Antibody substitutions at the surface of a DUF3301 domain

A leucine on a loop near the target's C-terminus offered a hydrophobic knob beside a stretch of strands that mixed valines with arginines. The target was a DUF3301 domain-containing protein from Pseudomonadota, and the binder was an antibody Fv.

Target sequence: MGSGGWELFGLVVLAGGAWLWLDSLKARDAGIAAARAACQSEDLQLLDDTVAISSLRLARNDDGRLLLRRVYDFEYSDTGDNRRHGSVVMLGHRVVVLNLGLRLVPPQRALH

Starting binder: VH: QITLKESGPTLVKPTQTLTLTCTFSGFSFSSHGDIISWIRQPPGKALEWLASINSDDDKAYNPSLKSRLTVTKDTSKNQVVLTMTNMDPVDTATYYCARSDHLGFDYWGQGTLVTVSS VL: DIQMTQSPSSLSTSVGDRVTITCRASQDIVFLLAWYQQKPGKAPKLLIYDASSLQSGVASRFSGSGSGTDFTFTISSLQPEDVATYFCQQYYSYLYTFGQGTKLEIK

Computed backbone of the complex, before any changes:
Amino acid sequence: MGSGGWELFGLVVLAGGAWLWLDSLKARDAGIAAARAACQSEDLQLLDDTVAISSLRLARNDDGRLLLRRVYDFEYSDTGDNRRHGSVVMLGHRVVVLNLGLRLVPPQRALH
Amino acid sequence: QITLKESGPTLVKPTQTLTLTCTFSGFSFSSHGDIISWIRQPPGKALEWLASINSDDDKAYNPSLKSRLTVTKDTSKNQVVLTMTNMDPVDTATYYCARSDHLGFDYWGQGTLVTVSS
Amino acid sequence: DIQMTQSPSSLSTSVGDRVTITCRASQDIVFLLAWYQQKPGKAPKLLIYDASSLQSGVASRFSGSGSGTDFTFTISSLQPEDVATYFCQQYYSYLYTFGQGTKLEIK
């Protein structure tokens, strides 16, 4: 039975899928941490259950390495009763930019 | 397909108020990631950003022109409107509306030339 | 605000040549910079975003590099249809600013 190639192929696909899953969890955790820190520094309330990925692309970092560029959308409140939209752009696990509405918040060094 | 188109007067006298309308299609402005901006370019000169608006009605203005600018939207008509008061001949430029979604401006209208002269 | 300075202001070269245009920011903008192409009478077209990422549908002869304050735009082999003005734009600040542009011509 010439099934050894198929078994190896299946293992590679599963390993790749598991890596992507773990990589995505790390990116999301870093993005949430950055959004929470930015909201806290401005007396805003991050609405934790609203974080969702809205974009996934390939991009290159400073060194030319291919990484996943992810945009996570989130909501926050400035009064406690409203919902405003924000987003965080991740390159790999690094925060590139964080938006609170139309206002860019520079990446925070404490998270890197 | 995403399109944007600027409309309004092409000739304005000094001190008058300019009103330009950007009509767009191919995306939902109710998405919180989409930003519509107004950008102008005087003949032979650099582009200058004027104003931006998003679906939450957050607005941003070029500080050097803020007292003269107002941007509003009408989501039901897929329109964004720029108003610029007290026009002067130095404001003669091509006015563009453009879209951004966390990148540079990836979709632009064709532009409309507005000439300010007596 | 953040000033963007391009060099050179104009450039004349031959088809097939390598073209290099530089853009310098007045402060660290990480890599939040875009490059645009604008042909006469037309709206700008986004070529490069995040300093080095190629926009969809853009020819692979176009590239960008740099971070911090110094950025470079390159056309690996100039084609006749590449005659245009090229400019950079920073989006690190919500006060978006553009370079003054570089006119590219063919000898």

All structures and outcomes described here were predicted by computation, and none was measured. Binder residues carry H: for the heavy chain or L: for the light chain and are numbered sequentially along each, without an antibody numbering scheme. Target residues have no prefix.

At the start, that leucine, L102, lay against H:I35, H:N54 and H:D58. CDR-H3 and CDR-L1 rested on the strands, while salt bridges joined H:D58 to R84 and L:D50 to R69. Each trial was built on, and compared with, the best design so far, called the parent.

In trial 1, the heavy-chain pair H:K59D and H:H102A greatly weakened predicted binding. H:K59 had only grazed L102, but H:H102 had lain against V71 and V89 and hydrogen-bonded to S87, N99 and, through its backbone, R69. The variant had no reliable placement on the target, so its contacts could not be read. Losing the histidine ring was a plausible cause, although the charge reversal may also have mattered.

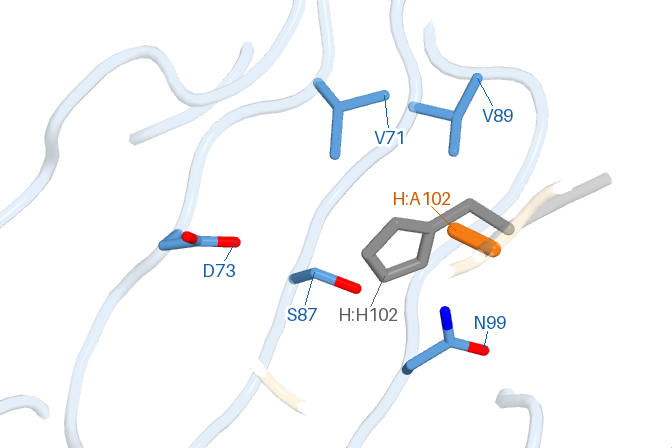
H:H102A is shown near V71, S87, V89 and N99, with the old side chain gray, the new one orange and target residues blue. The close-ups each come from a single predicted structure, whose polar contacts are dashed; a bond that most other predictions lack is treated as absent in the text.

Trial 2 examined H:L103R in CDR-H3, and the result was a large predicted loss relative to the parent. The leucine had leaned on R69, and with arginine the binding geometry became uncertain. An arginine has a hydrocarbon stem that a leucine can cover, whereas a second positive charge there probably brought repulsion.

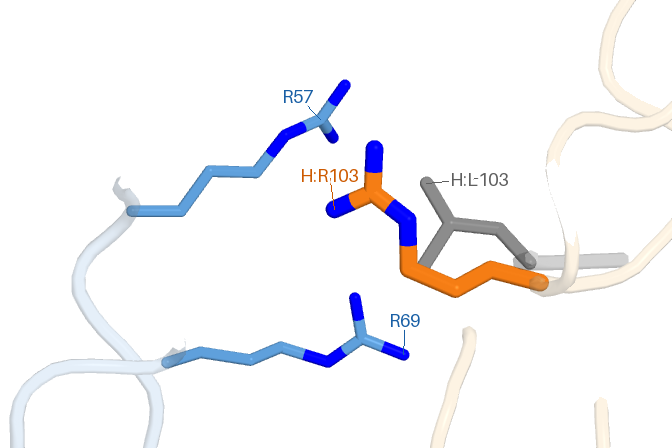
H:L103R is shown near R57 and R69, with the variant laid onto the parent's pose.

Trial 3 took up L:D50R with L:S53M, which made modelled binding far worse. In CDR-L2, L:D50 had paired with R69, while L:S53 had merely brushed A59 and R60. No convincing complex emerged. Turning a salt bridge into a meeting of like charges was the likelier culprit, but the substitutions were not separated.

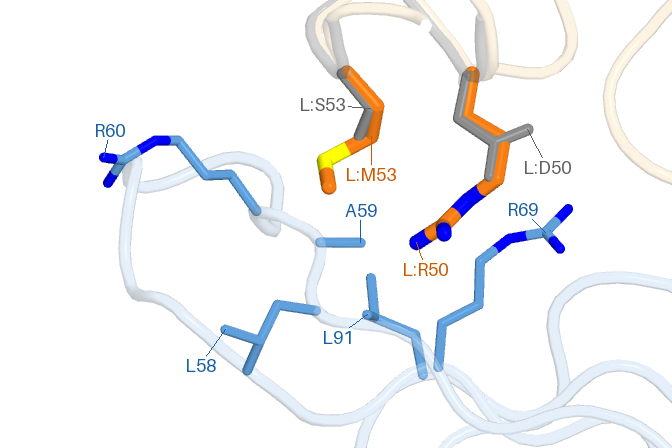
L:D50R and L:S53M are overlaid on the parent's pose near A59, R60 and R69.

In trial 4, the single substitution L:S53R sharply weakened predicted binding. The serine's faint contact with A59 and R60 gave way to a model with no dependable arrangement. Both replacements tried here were much longer than serine, which suggested limited room, and arginine may also have been repelled by R60.

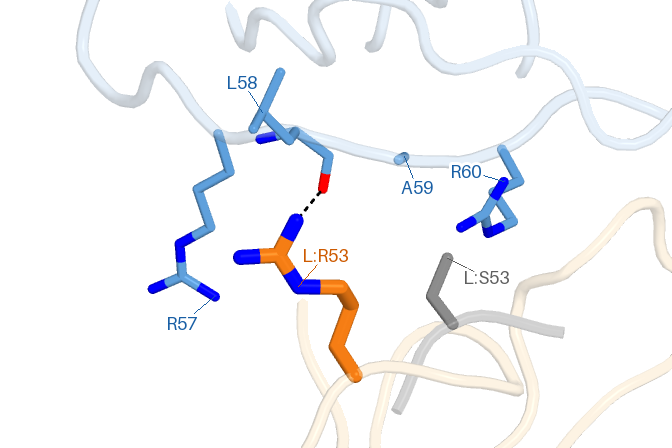
L:S53R is shown beside target residues R57 through R60.

Trial 5 tested L:L32F in CDR-L1, and the prediction was a loss against the parent. The leucine had nestled against V96 and V97, but the phenylalanine variant could not be placed with confidence. Since both side chains are hydrophobic, the difference probably lay in shape, with a rigid ring fitting the valines less readily.

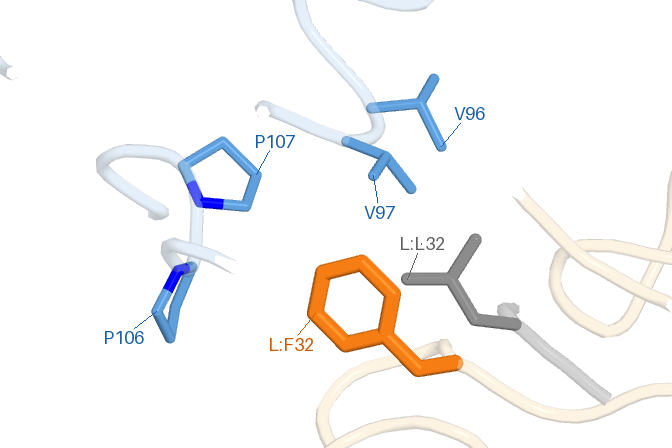
L:L32F is shown with V96, V97, P106 and P107.

Trial 6 combined H:I35A and L:Y91A, which greatly worsened expected binding. H:I35 had pressed on L102, and L:Y91 had just reached L104. The alanine variant yielded no trustworthy contacts. Trimming both side chains may have removed hydrophobic cover from the target's loop or support from the binder's own loops.

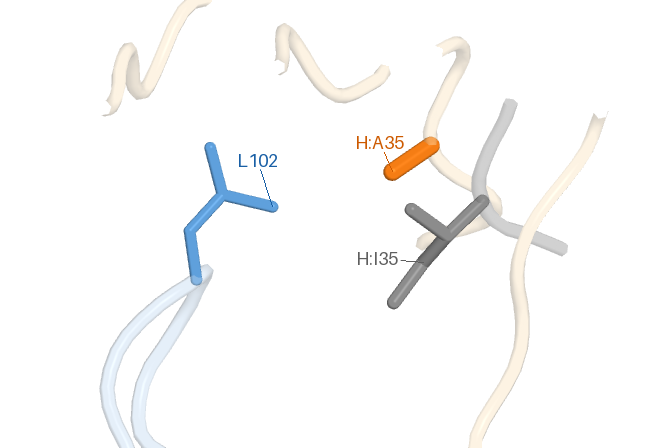
H:I35A is shown next to target L102.

In trial 7, the CDR-H2 substitution H:N54D strongly weakened computed binding. The asparagine had rested on L102, and the aspartate left the complex poorly defined. These side chains are nearly the same size, so the likely cost was chemical: a charge beside a leucine and near the acidic H:D56 and H:D58.

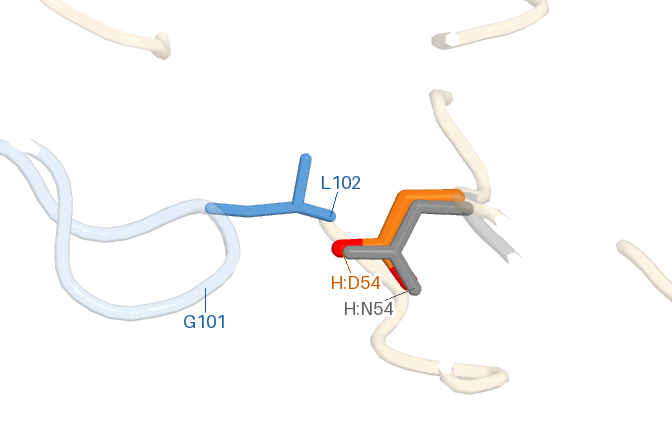
H:N54D is shown with G101 and L102.

Trial 8 examined H:H32P together with L:Y94P, and the result was a predicted gain over the parent. H:H32 had hydrogen-bonded to D73, whereas H:P32 lay against H85. In CDR-L3, L:Y94 had only skimmed L102 and L104, whereas L:P94 fitted against L102, R103 and L104. Elsewhere, L:V30 reached V96 and L:Y49 gained packing and a hydrogen bond with R57, while H:H102 lost its bond to S87 and L:Y92 left P106. Proline offers a compact nonpolar ring and restrains the backbone, and either property may have helped at either position. Both substitutions were carried forward.

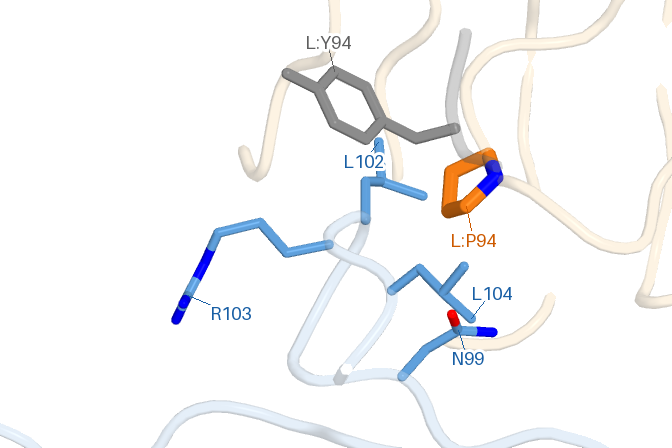
L:Y94P is shown with N99, L102, R103 and L104.

Trial 9 introduced L:F31T with L:Y92S, which worsened modelled binding. L:F31 had covered L91 and V96, but threonine made no lasting contact. L:Y92 had covered V97 and L104, but serine scarcely reached L104. The binder shifted, gaining a salt bridge from H:D101 to R57 and contacts from H:H102 to S87 and V89. It lost the backbone bond from H:H102 to R69, along with packing by H:A60 on L102 and L:V30 on V96. The gains apparently could not repay the lost hydrophobic surface.

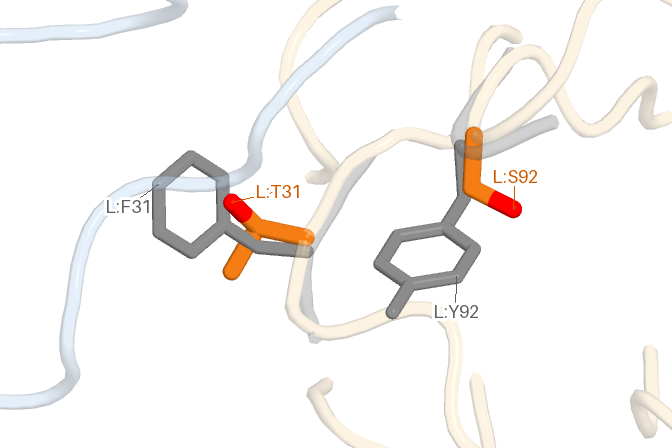
L:Y92S and L:F31T are shown with the old binder laid onto the new pose and no target residue close enough to draw.

In trial 10, the CDR-H1 substitution H:G33D greatly weakened predicted binding. The glycine had made no persistent target contact, and the variant had no reliable placement, so contacts did not explain the result. The loop may have needed glycine's small size or backbone freedom.

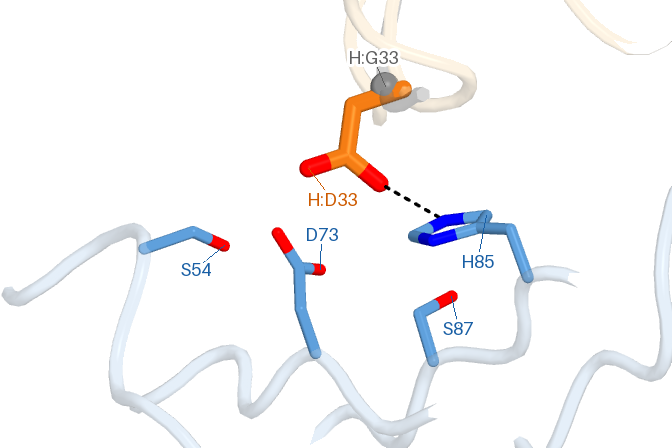
H:G33D is shown with S54, D73, H85 and S87.

Trial 11 tested H:A60W in CDR-H2, and the computed result was a large loss. The alanine's methyl group had touched L102, while tryptophan gave no credible complex. Where so small a side chain already reached the target, an indole probably had no room.

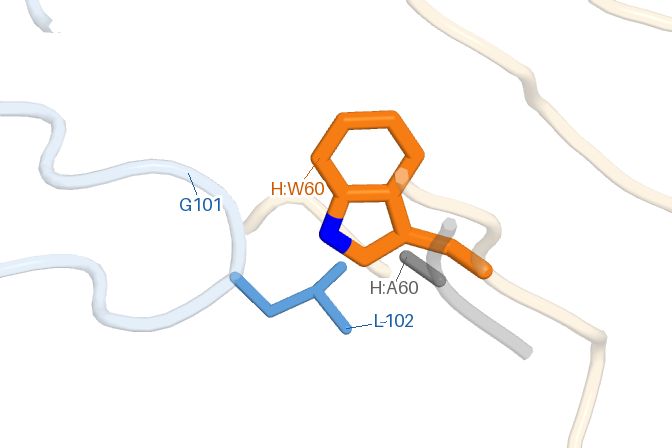
H:A60W is shown beside G101 and L102.

Trial 12 turned to H:D58P, which made expected binding far worse. The aspartate had formed the salt bridge with R84 and lain against G101 and L102. With proline, the binder's position became uncertain. Proline could not supply the charge and may also have distorted CDR-H2.

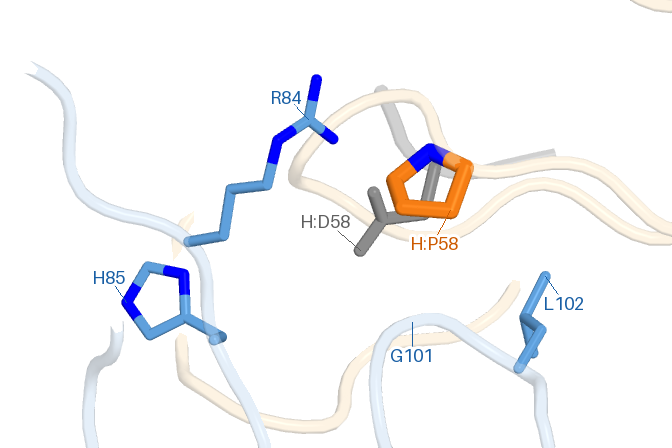
H:D58P is shown with R84, H85, G101 and L102.

In trial 13, the CDR-L1 substitution L:F31I strengthened predicted binding. Phenylalanine had contacted L91 and V96, while isoleucine kept only L91. However, L:V30 now reached R94 and the framework residue L:S67 met D62, although L:Y49 stopped packing against R57. A smaller side chain that remained hydrophobic may have let its neighbours settle closer. This variant became the parent.

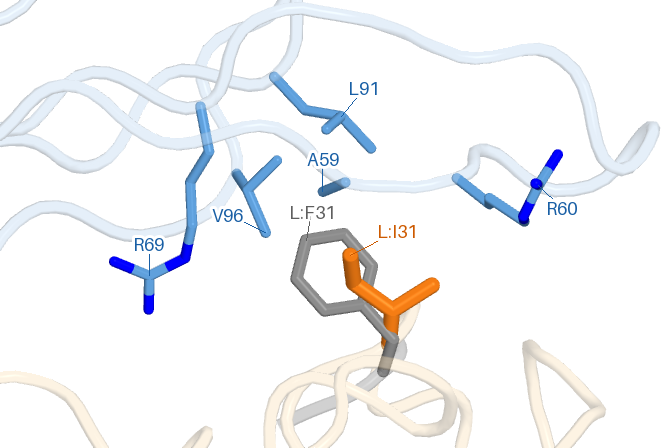
L:F31I is shown with A59, R60, R69, L91 and V96.

Trial 14 examined H:P32H with L:I31D, and the result was a large predicted loss. H:P32 had rested on D73 and H85, but histidine hardly reached H85. L:D31 exchanged the isoleucine's contact with L91 for a salt bridge to R69, and L:D50 gained one to R57. Meanwhile, L:D28 came close to the like-charged D62, H:H102 lost its hold on R69 and V71, and H:D58 left G101. New salt bridges thus did not guarantee a better interface, though neither substitution could be blamed alone.

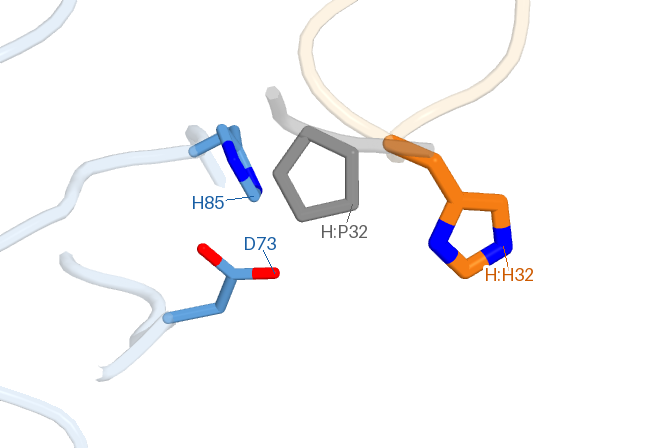
H:P32H is shown with D73 and H85.

Trial 15 paired H:P32H with L:P94Y, which greatly worsened modelled binding. Histidine kept the proline's contacts with D73 and H85, while tyrosine touched N99 and L102 but gave up R103 and L104. This return to the starting residues supported the value of the prolines as a pair. The contacts pointed toward L:P94, but no trial isolated either one.

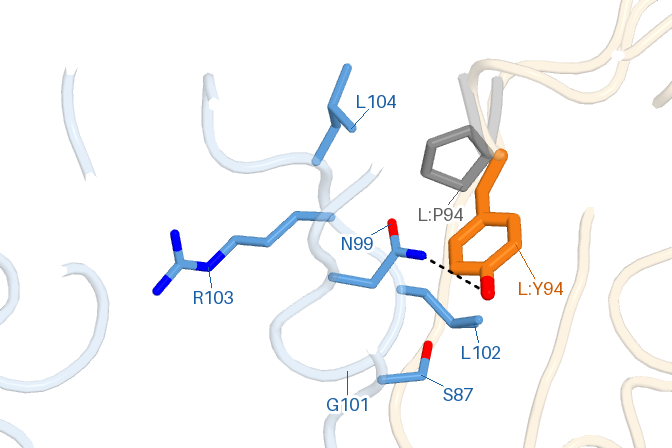
L:P94Y is shown with N99, L102, R103 and L104.

The best design overall came from trial 13 and carried H:H32P, L:F31I and L:Y94P. It was predicted to bind far better than the start, with moderate confidence in its modelled interface.

Final binder: VH: QITLKESGPTLVKPTQTLTLTCTFSGFSFSSPGDIISWIRQPPGKALEWLASINSDDDKAYNPSLKSRLTVTKDTSKNQVVLTMTNMDPVDTATYYCARSDHLGFDYWGQGTLVTVSS VL: DIQMTQSPSSLSTSVGDRVTITCRASQDIVILLAWYQQKPGKAPKLLIYDASSLQSGVASRFSGSGSGTDFTFTISSLQPEDVATYFCQQYYSPLYTFGQGTKLEIK

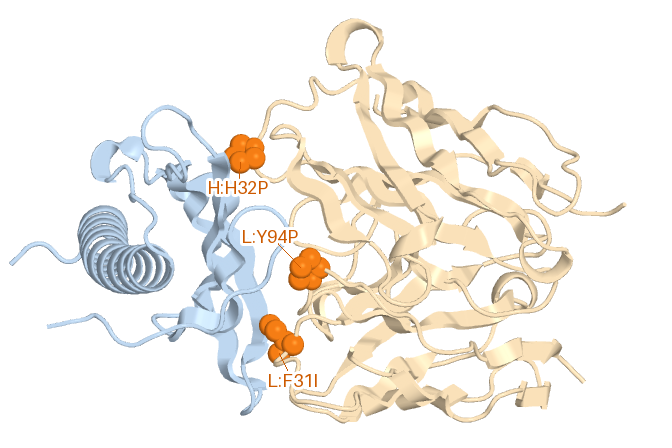
The whole final complex is shown with the target pale blue, the binder pale orange and the side chains that differ from the start as orange spheres.

Taken together, the predictions favored a close fit around target L102, supplied by hydrophobic H:I35, neutral H:N54, small H:A60 and compact L:P94, the last in company with H:P32 against D73 and H85. On the strands, they favored branched aliphatic side chains at L:I31 and L:L32 against L91, V96 and V97. Less directly, paired substitutions supported keeping the rings of L:Y92 against V97 and L104 and of H:H102 against V71. The preferred designs retained the acids H:D58 and L:D50 opposite R84 and R69. The predictions argued against arginines near the target's R57, R60 and R69, new acids in place of H:G33 or H:N54, bulky rings in place of H:A60 or L:L32, and trading hydrophobic packing for extra salt bridges.